The target was a ribosome-associated protein of the HPF/RaiA family, from a Candidatus Woesearchaeota archaeon. Its site was a largely acidic helical surface with a neighbouring strand, and the binder was an antibody Fv, numbered sequentially along each chain. All structures and binding outcomes here were computed, and none was measured.

Target sequence: MNEIQYSGISDLNEEERDTLNEISSKSYEKIKNLLKKDDTTVSVHIKTYRQKGEKKKYSVTVKALAPATSIFRSGTTNWIFANALNDAFDRVQNEIKNHFKM

Starting antibody: VH: QVQLVQSGGEVKKPGASVKVSCKASGYTFTNYYISWVRQAPGQGLEWMGWIDPDDGNTNYEQKFQGRVTMTTDTSTGTAYMELRSLTSDDTAVYYCARKGVSSRGSGGHSRLDVWGQGTTVTVSS VL: DIQLTQSPDSLAVSLGERATINCKSSQSLYNSQVELYYLAWYQQKPGQPPKLLIYWAKSRASGVPDRFSGSGSGTDFTLTISSLQAEDVAVYYCQQGYNRPLTFGGGTKVDIK

The predicted pose of the binder on its target:
């Protein structure tokens, strides 16, 4: 069962897709611990915007939810994929902490 | 230049402990996991665990749970592996190795791209 | 735990000839969501640490000669040395990074015939 779901990965190269898997897997465990729900689901949606000369900008949307919880969502944009991804996950984690007064 | 330099070889008696150091240079230490892998004489490679220097989280192979402690000192860029209750079966070369991805707290699960030179630990009575 | 079985245990090949090393996994190493095979190959010469050769089944690490290639999918993977050189005498290991714990194959010793 896929507890983490990805979409929009077709324009990511192999390094970026590996980065996606690693950062998201680590961040999923943190989110699951914050929500205290084993059936937590995380969705990560990526849009890439390509410029002349192969420069890419990334838009990353992260959504976290579990049964009977609010939906926690963030969106970030960055020229560096790992930064966009980490920032999006950091914002979701902060949203959860703020919601539960942690 | 990315390097991992390990402490020197050690001879220990059964029941003792050993602590091996792994000094990293040439990259941002907290961005990459450090794995520890050992190799008994004439044998293959055995993964012992890894540590995330960013937050100190560890993951140990089940065989070593309770006997191993992995730590880091981020101020010096040094990883440590301590193995306790040594037996002759622990005689091996111990390697530290970096996960091969350059993003924060990340790394491909698929590869170890930089290895230390190895530390020989001999356990004899 | 994912078990990796390498074959053969040892291999003797004449200089300039092809060497083929197989690695079979007890389960698939393919992550379909990111479309990557989590298999790596290492070379280890006597008295030296392992050196990364191939990752994601097929990608050569920086500085690795073109004669080294990786192939395979799912559970069955191959390291090929297209024209064996004297400096290629070593033990070769496959390693999976799909699931924890990380595991290695038993190794294949390659010698010159």
């Amino acid at each position: 069962m896929n507890e983490i779901q990805y979409s929009g990965i077709s324009d990511l190269n192999e390094e970026e897709r590996d980065t996606l898997n690693e950062i998201s897997s680590k961040s999923y465990e943190k989110i699951k611990n914050l929500l205290k729900k084993d059936d937590t689901t995380v969705s990560v949606h990526i849009k890439t915007y390509r410029q002349k000369g192969e420069k890419k900008k990334y838009s990353v949307t992260v959504k976290a939810l579990a049964p009977a919880t609010s939906i926690f969502r963030s969106g970030t944009t960055n020229w560096i994929f790992a930064n966009a991804l980490n920032d999006a996950f950091d914002r979701v984690q902060n949203e959860i902490k703020n919601h539960f007064k942690m | 230049q990315v390097q991992l330099v390990q402490s020197g070889g050690e001879v220990k008696k059964p029941g003792a402990s050993v602590k091996v150091s792994c000094k990293a240079s040439g990259y941002t230490f907290t961005n990459y996991y450090i794995s520890w892998v050992r190799q008994a004489p004439g044998q293959g490679l055995e993964w012992m665990g890894w540590i995330d220097p960013d937050d100190g989280n560890t993951n140990y192979e089940q065989k070593f749970q309770g006997r191993v402690t992995m730590t880091t000192d981020t101020s010096t860029g040094t990883a440590y592996m301590e193995l306790r209750s040594l037996t002759s079966d622990d005689t091996a070369v111990y390697y530290c190795a970096r996960k091969g991805v350059s993003s924060r707290g990340s790394g491909g699960h698929s590869r170890l791209d930089v290895w230390g030179q190895g530390t020989t630990v001999t356990v004899s009575s | 735990d994912i078990q990796l079985t390498q074959s053969p245990d040892s291999l003797a090949v004449s200089l300039g000839e092809r060497a083929t090393i197989n690695c079979k996994s007890s389960q698939s190493l393919y992550n379909s969501q990111v479309e990557l095979y989590y298999l790596a190959w290492y070379q280890q010469k006597p008295g030296q640490p392992p050196k990364l050769l191939i990752y994601w089944a097929k990608s050569r690490a920086s500085g690795v000669p073109d004669r080294f290639s990786g192939s395979g999918s799912g559970t069955d993977f191959t390291l090929t040395i297209s024209s064996l050189q004297a400096e290629d005498v070593a033990v070769y290991y496959c390693q999976q990074g799909y699931n924890r714990p990380l595991t290695f194959g038993g190794g294949t010793k390659v010698d010159i015939k």

In the starting model, the third heavy-chain loop reached target Glu15, Asp18, Glu22 and Asp90, and the second met target Lys26. The light chain covered the target helix from Glu14 to Asn21 and the strand around Tyr6.

## Step 1

Heavy-chain arginine 111 to glycine, with light-chain leucine 36 to phenylalanine, left predicted affinity about the same, and neither was kept. The arginine's salt bridge to target Glu15 disappeared, and the phenylalanine held target Arg17 and Asp18 but not Glu14. New contacts, including a bridge from heavy-chain Asp54 to target Lys26, may have compensated.

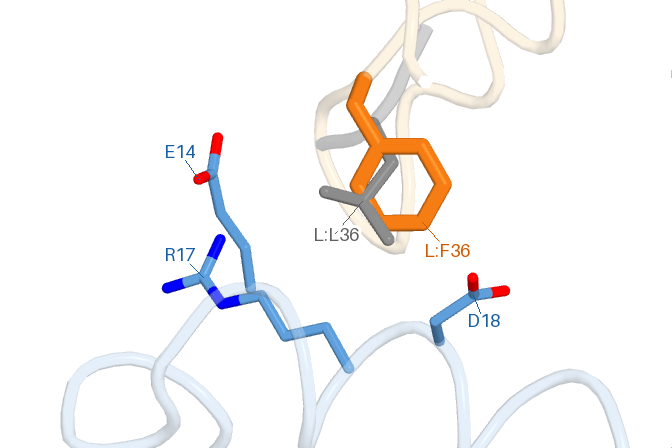
Light-chain leucine 36 to phenylalanine near target Glu14, Arg17 and Asp18, with the old side chain gray, the new orange and target residues blue. In every panel, a dashed line is a polar contact in that particular model; some don't hold up in repeat predictions, and the text doesn't count them.

## Step 2

Heavy-chain asparagine 57 to aspartate and aspartate 113 to glutamate were predicted to improve binding, and both were kept. Heavy-chain Asp57 just reached target Lys26, plausibly a favourable pairing of charges, while position 113 stayed out of steady contact. Heavy-chain Lys99 also gained a salt bridge to target Asp18, and heavy-chain Ser110 a hydrogen bond to target Glu22.

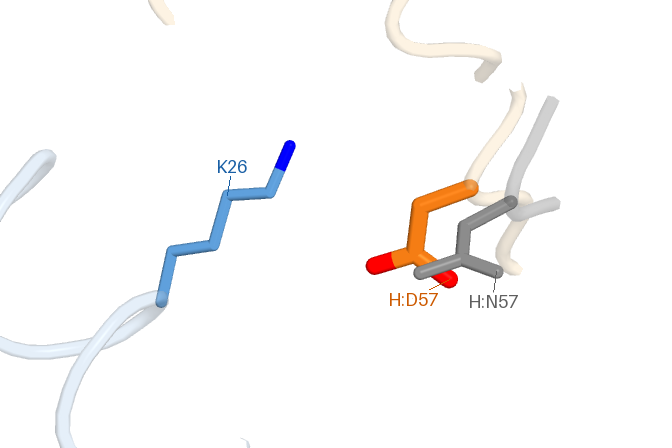
Heavy-chain asparagine 57 to aspartate beside target Lys26.

## Step 3

With heavy-chain aspartate 52 to tyrosine and valine 101 to tryptophan, the antibody was predicted to bind worse, so both were dropped. The neutral tyrosine gave up the salt bridge to target Lys26, although heavy-chain Asp57 formed one instead. The tryptophan rested against target Thr19, but its bulk may have disturbed the loop, as heavy-chain Ser110 and Arg111 lost polar contacts.

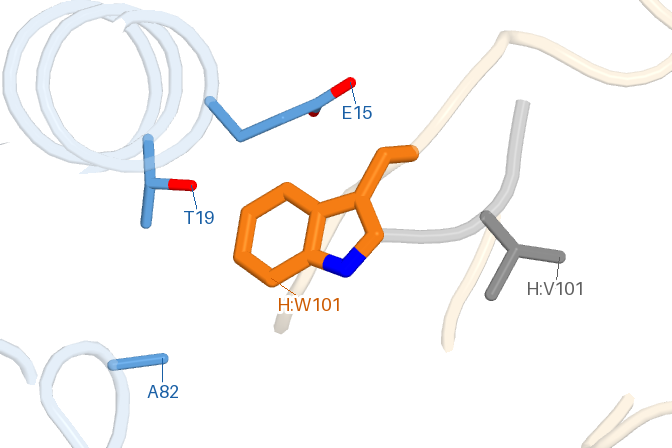
Heavy-chain valine 101 to tryptophan near target Glu15, Thr19 and Ala82.

## Step 4

Heavy-chain aspartate 54 to phenylalanine and light-chain tyrosine 98 to valine raised predicted affinity, giving a new best design so far. Neither position held the target steadily before or after. Heavy-chain Asp57 settled more closely against target Lys26, but the contacts offered little further explanation.

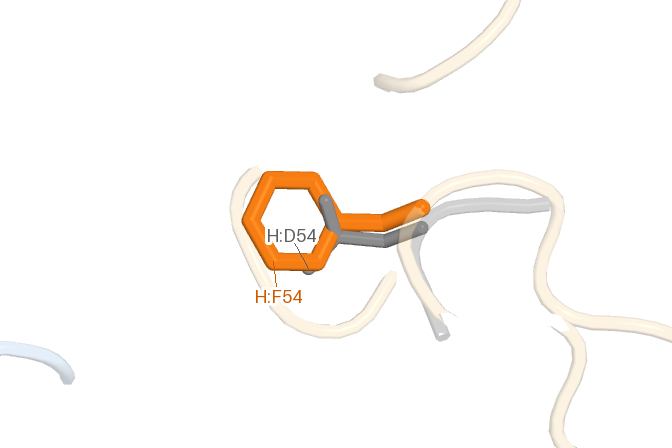
Heavy-chain aspartate 54 to phenylalanine, with no target residue close enough to draw.

## Step 5

Heavy-chain glycine 108 to threonine, with light-chain tyrosine 38 to histidine, was expected to give a much weaker binder and was discarded. The tyrosine had hydrogen-bonded to target Asp18 and Asn21, whereas the shorter histidine only grazed Asp18, probably for lack of reach. The threonine pressed against that same aspartate, where glycine had made only light contact.

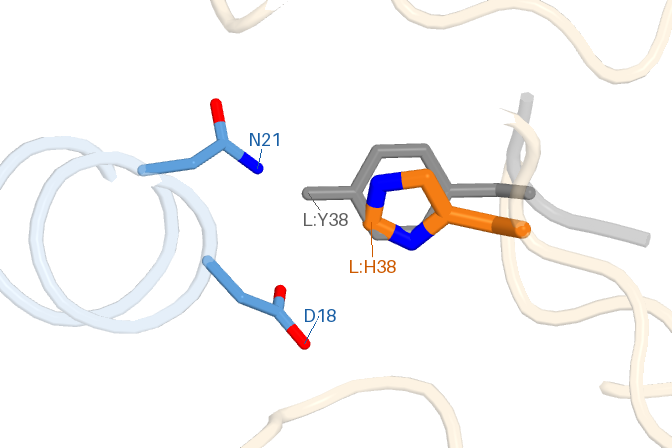
Light-chain tyrosine 38 to histidine beside target Asp18 and Asn21.

## Step 6

Heavy-chain glycine 107 to asparagine and serine 110 to aspartate were predicted to impair binding severely, and neither was retained. The glycine's backbone hydrogen bond to target Thr19 vanished. Where the serine had hydrogen-bonded to target Glu22, the aspartate set one negative charge beside another, a likely source of repulsion.

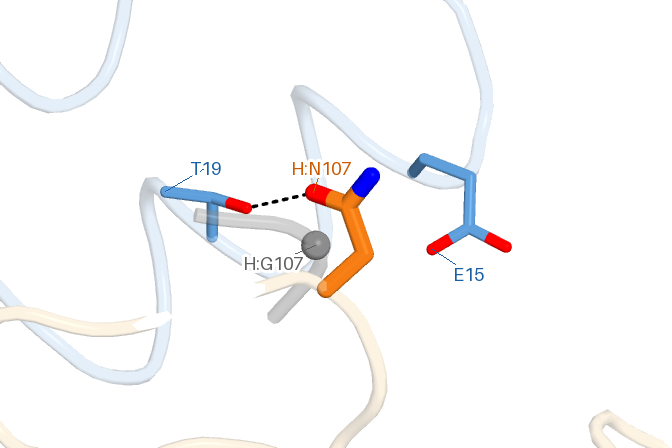
Heavy-chain glycine 107 to asparagine near target Glu15 and Thr19.

## Step 7

After heavy-chain aspartate 57 to lysine and light-chain valine 34 to asparagine, predicted affinity fell sharply, and the pair was set aside. The new lysine lost contact with target Lys26, as like charges might, and heavy-chain Asp55 lost its bridges to target Lys26 and Lys30. The asparagine hydrogen-bonded to target Arg17 but gave up the valine's nonpolar contact with target Tyr6.

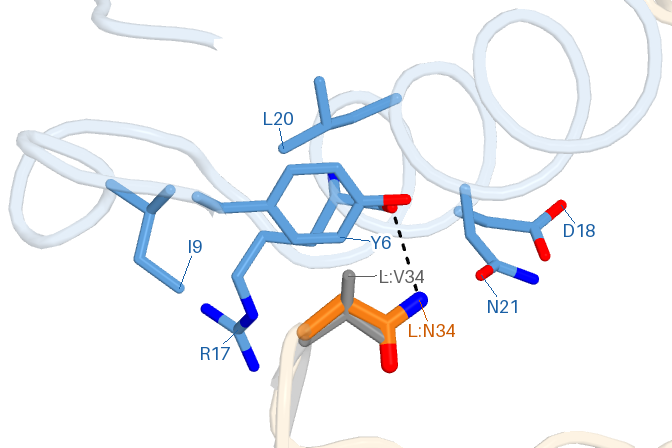
Light-chain valine 34 to asparagine among target residues including Tyr6, Arg17 and Asn21.

## Step 8

Heavy-chain glycine 105 to alanine and light-chain leucine 36 to tyrosine made the antibody far less likely to bind, by the model, and were not kept. The glycine had brushed target Ile23 and Ala82, and the leucine had lain against target Glu14, Arg17 and Asp18. The variant could not be placed reliably, leaving the cause unclear. Since phenylalanine had seemed tolerable at light-chain position 36, ring size alone was an unlikely explanation.

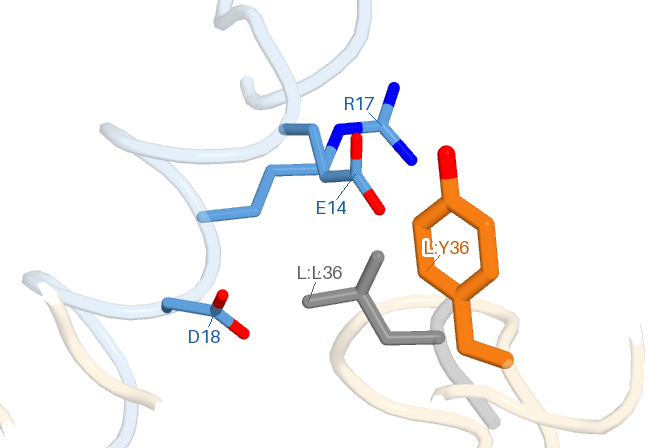
Light-chain leucine 36 to tyrosine near target Glu14, Arg17 and Asp18.

## Step 9

Heavy-chain histidine 109 to arginine, with light-chain tyrosine 37 to glutamine, was predicted to bind better and became the best design so far. The histidine's backbone had hydrogen-bonded to target Asp18; the arginine's bonded to target Glu22, and the residue lay against that glutamate. A positive charge plausibly suited this acidic patch. Light-chain position 37 made no steady contact in either form, but an indirect contribution remained possible.

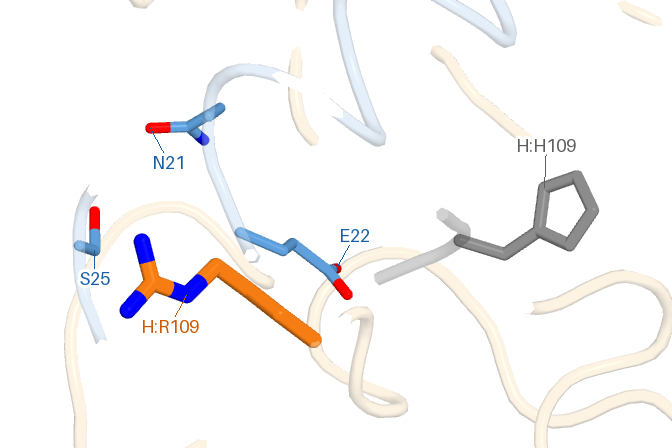
Heavy-chain histidine 109 to arginine near target Asn21, Glu22 and Ser25, with the old binder laid onto the new pose.

## Step 10

Heavy-chain arginine 104 to tyrosine and light-chain asparagine 31 to arginine lowered predicted affinity greatly, and both were abandoned. The original arginine had bridged to target Asp90 and lain along target Asn86, hydrogen-bonding through its backbone. The uncharged tyrosine merely skimmed that area. Light-chain position 31 kept its hydrogen bond to target Asn21, making the heavy-chain substitution the likelier cause.

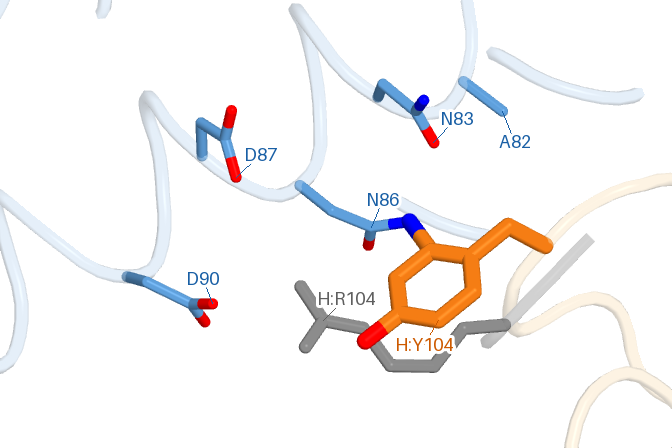
Heavy-chain arginine 104 to tyrosine near target Ala82, Asn86 and Asp90.

## Step 11

With heavy-chain glycine 108 to lysine and light-chain tryptophan 56 to histidine, the design was expected to be a far weaker binder and went no further. The lysine gained a salt bridge to target Glu15, but heavy-chain Lys99 and Ser110 lost their hold on target Asp18. The tryptophan had covered target Glu14, Glu15 and Asp18; the smaller histidine hydrogen-bonded to Glu14 but no longer covered Glu15.

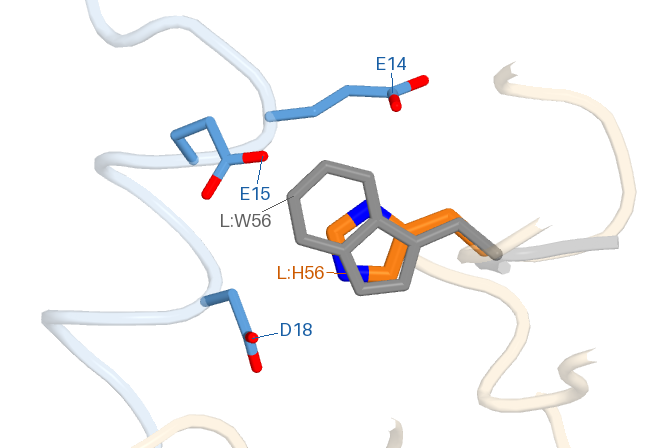
Light-chain tryptophan 56 to histidine beside target Glu14, Glu15 and Asp18.

## Step 12

Heavy-chain serine 110 to glycine and light-chain valine 34 to glycine were predicted to impair binding heavily and were dropped. No dependable model of the complex emerged. The substitutions removed a hydroxyl that had bonded to target Asp18 and a side chain nestled among target Tyr6, Arg17 and Asn21; either loss could have mattered.

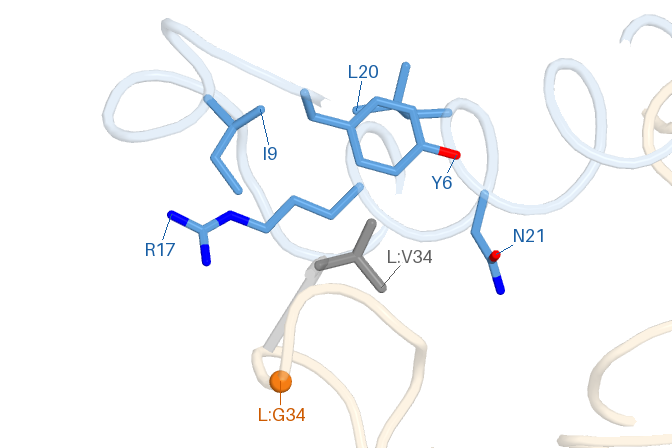
Light-chain valine 34 to glycine near target Tyr6, Arg17 and Asn21, with the variant laid onto the earlier design's pose.

## Step 13

Heavy-chain arginine 104 to serine and arginine 109 to leucine left the antibody much less likely to bind, by the model, so the arginines stayed. The serine hydrogen-bonded to target Thr19 in place of the contacts with Asn86 and Asp90, and the leucine scarcely reached target Glu22. Removing two positive charges probably weakened attraction to this acidic surface.

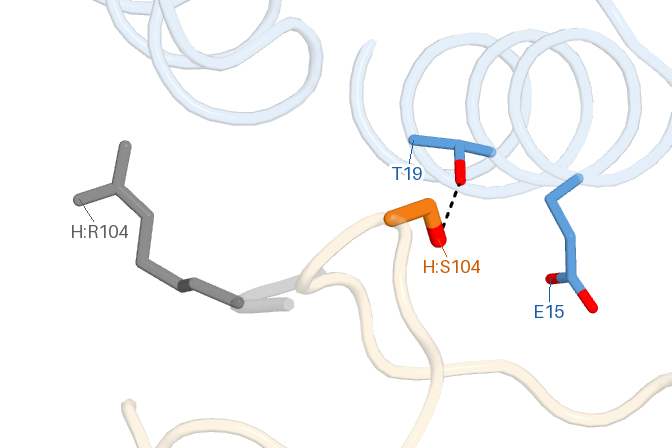
Heavy-chain arginine 104 to serine near target Glu15 and Thr19, with the old binder laid onto the new pose.

## Step 14

Predicted affinity fell steeply with heavy-chain arginine 104 to glutamate and light-chain tryptophan 56 to histidine, and neither was adopted. The reversed charge could not pair with target Asp90, and the glutamate only brushed target Ile80 and Ala82. The histidine again bonded to target Glu14 while leaving Glu15 uncovered.

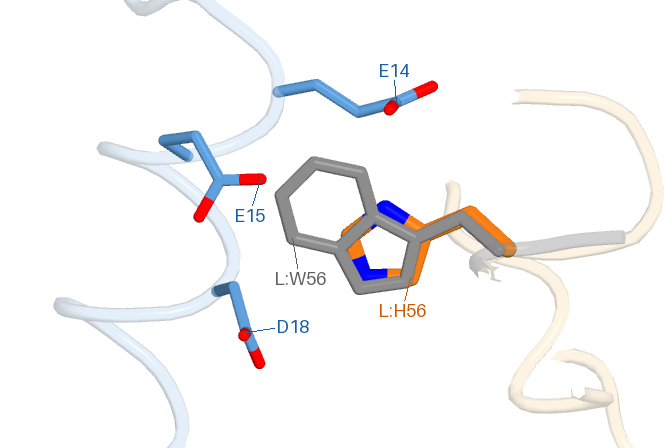
Light-chain tryptophan 56 to histidine near target Glu14, Glu15 and Asp18.

## Step 15

The variant with heavy-chain arginine 109 to tyrosine and light-chain tryptophan 56 to isoleucine was predicted to bind far worse and was discarded. The tyrosine made no steady contact where arginine had held target Glu22. Like histidine, isoleucine reached target Glu14 and Asp18 but not Glu15, suggesting that tryptophan's broad ring was needed to span the patch.

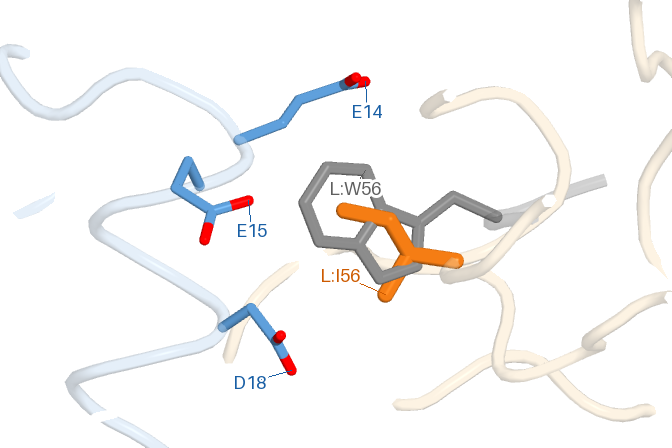
Light-chain tryptophan 56 to isoleucine near target Glu14, Glu15 and Asp18.

## Step 16

Heavy-chain serine 106 to tryptophan and arginine 109 to asparagine were predicted to impair binding, and neither was kept. The tryptophan, for all its size, touched the target as lightly as the serine had. The asparagine lay against target Asp18 instead of Glu22, perhaps displacing heavy-chain Lys99 and Ser110, which both lost that aspartate.

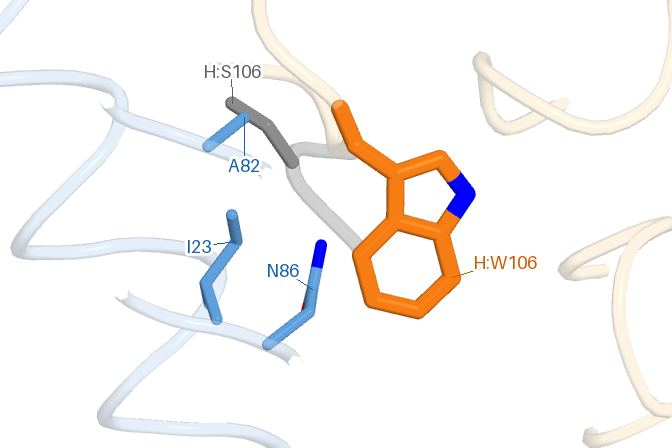
Heavy-chain serine 106 to tryptophan near target Ile23, Ala82 and Asn86, with the old binder laid onto the new pose.

## What the predictions favoured

The best design overall came from step 9. It carried heavy-chain Phe54, Asp57, Arg109 and Glu113 with light-chain Gln37 and Val98, had a confidently modelled interface, and was predicted to bind far better than the start.

Final antibody: VH: QVQLVQSGGEVKKPGASVKVSCKASGYTFTNYYISWVRQAPGQGLEWMGWIDPFDGDTNYEQKFQGRVTMTTDTSTGTAYMELRSLTSDDTAVYYCARKGVSSRGSGGRSRLEVWGQGTTVTVSS VL: DIQLTQSPDSLAVSLGERATINCKSSQSLYNSQVELQYLAWYQQKPGQPPKLLIYWAKSRASGVPDRFSGSGSGTDFTLTISSLQAEDVAVYYCQQGVNRPLTFGGGTKVDIK

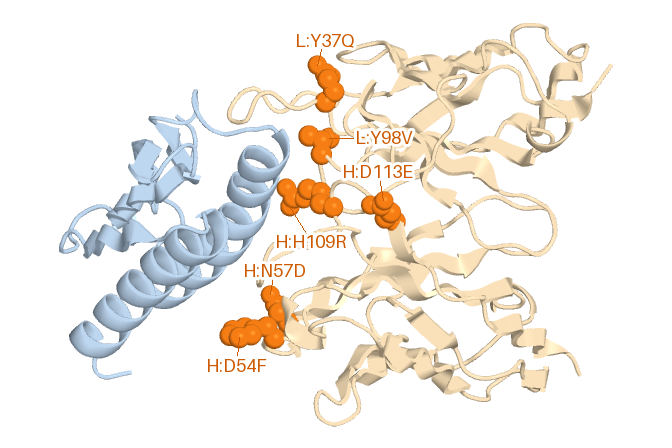
The whole final complex, with the target pale blue, the binder pale orange and side chains that differ from the start as orange spheres.

Substitutions always came in pairs, so the role of each position remained an inference. The predictions favoured charges matched to each patch. On the heavy chain, that meant Arg104 at target Asp90, Arg109 at target Glu22, Lys99 among target Glu15, Asp18 and Glu22, and aspartates 52, 55 and 57 around target Lys26. Heavy-chain Arg111 bridged to target Glu15 but seemed more dispensable. The tip of that loop appeared to prefer glycines at 105, 107 and 108, with a small hydrogen-bond donor at 110.

On the light chain, the predictions favoured shape and reach: a compact nonpolar Val34 against target Tyr6, leucine or perhaps phenylalanine at 36, Tyr38 bonding to target Asp18 and Asn21, and a broad Trp56 across target Glu14, Glu15 and Asp18. They argued against placing like charges together, adding bulk to the third heavy-chain loop, removing its arginines at 104 and 109, or shrinking the light-chain side chains that covered the helix.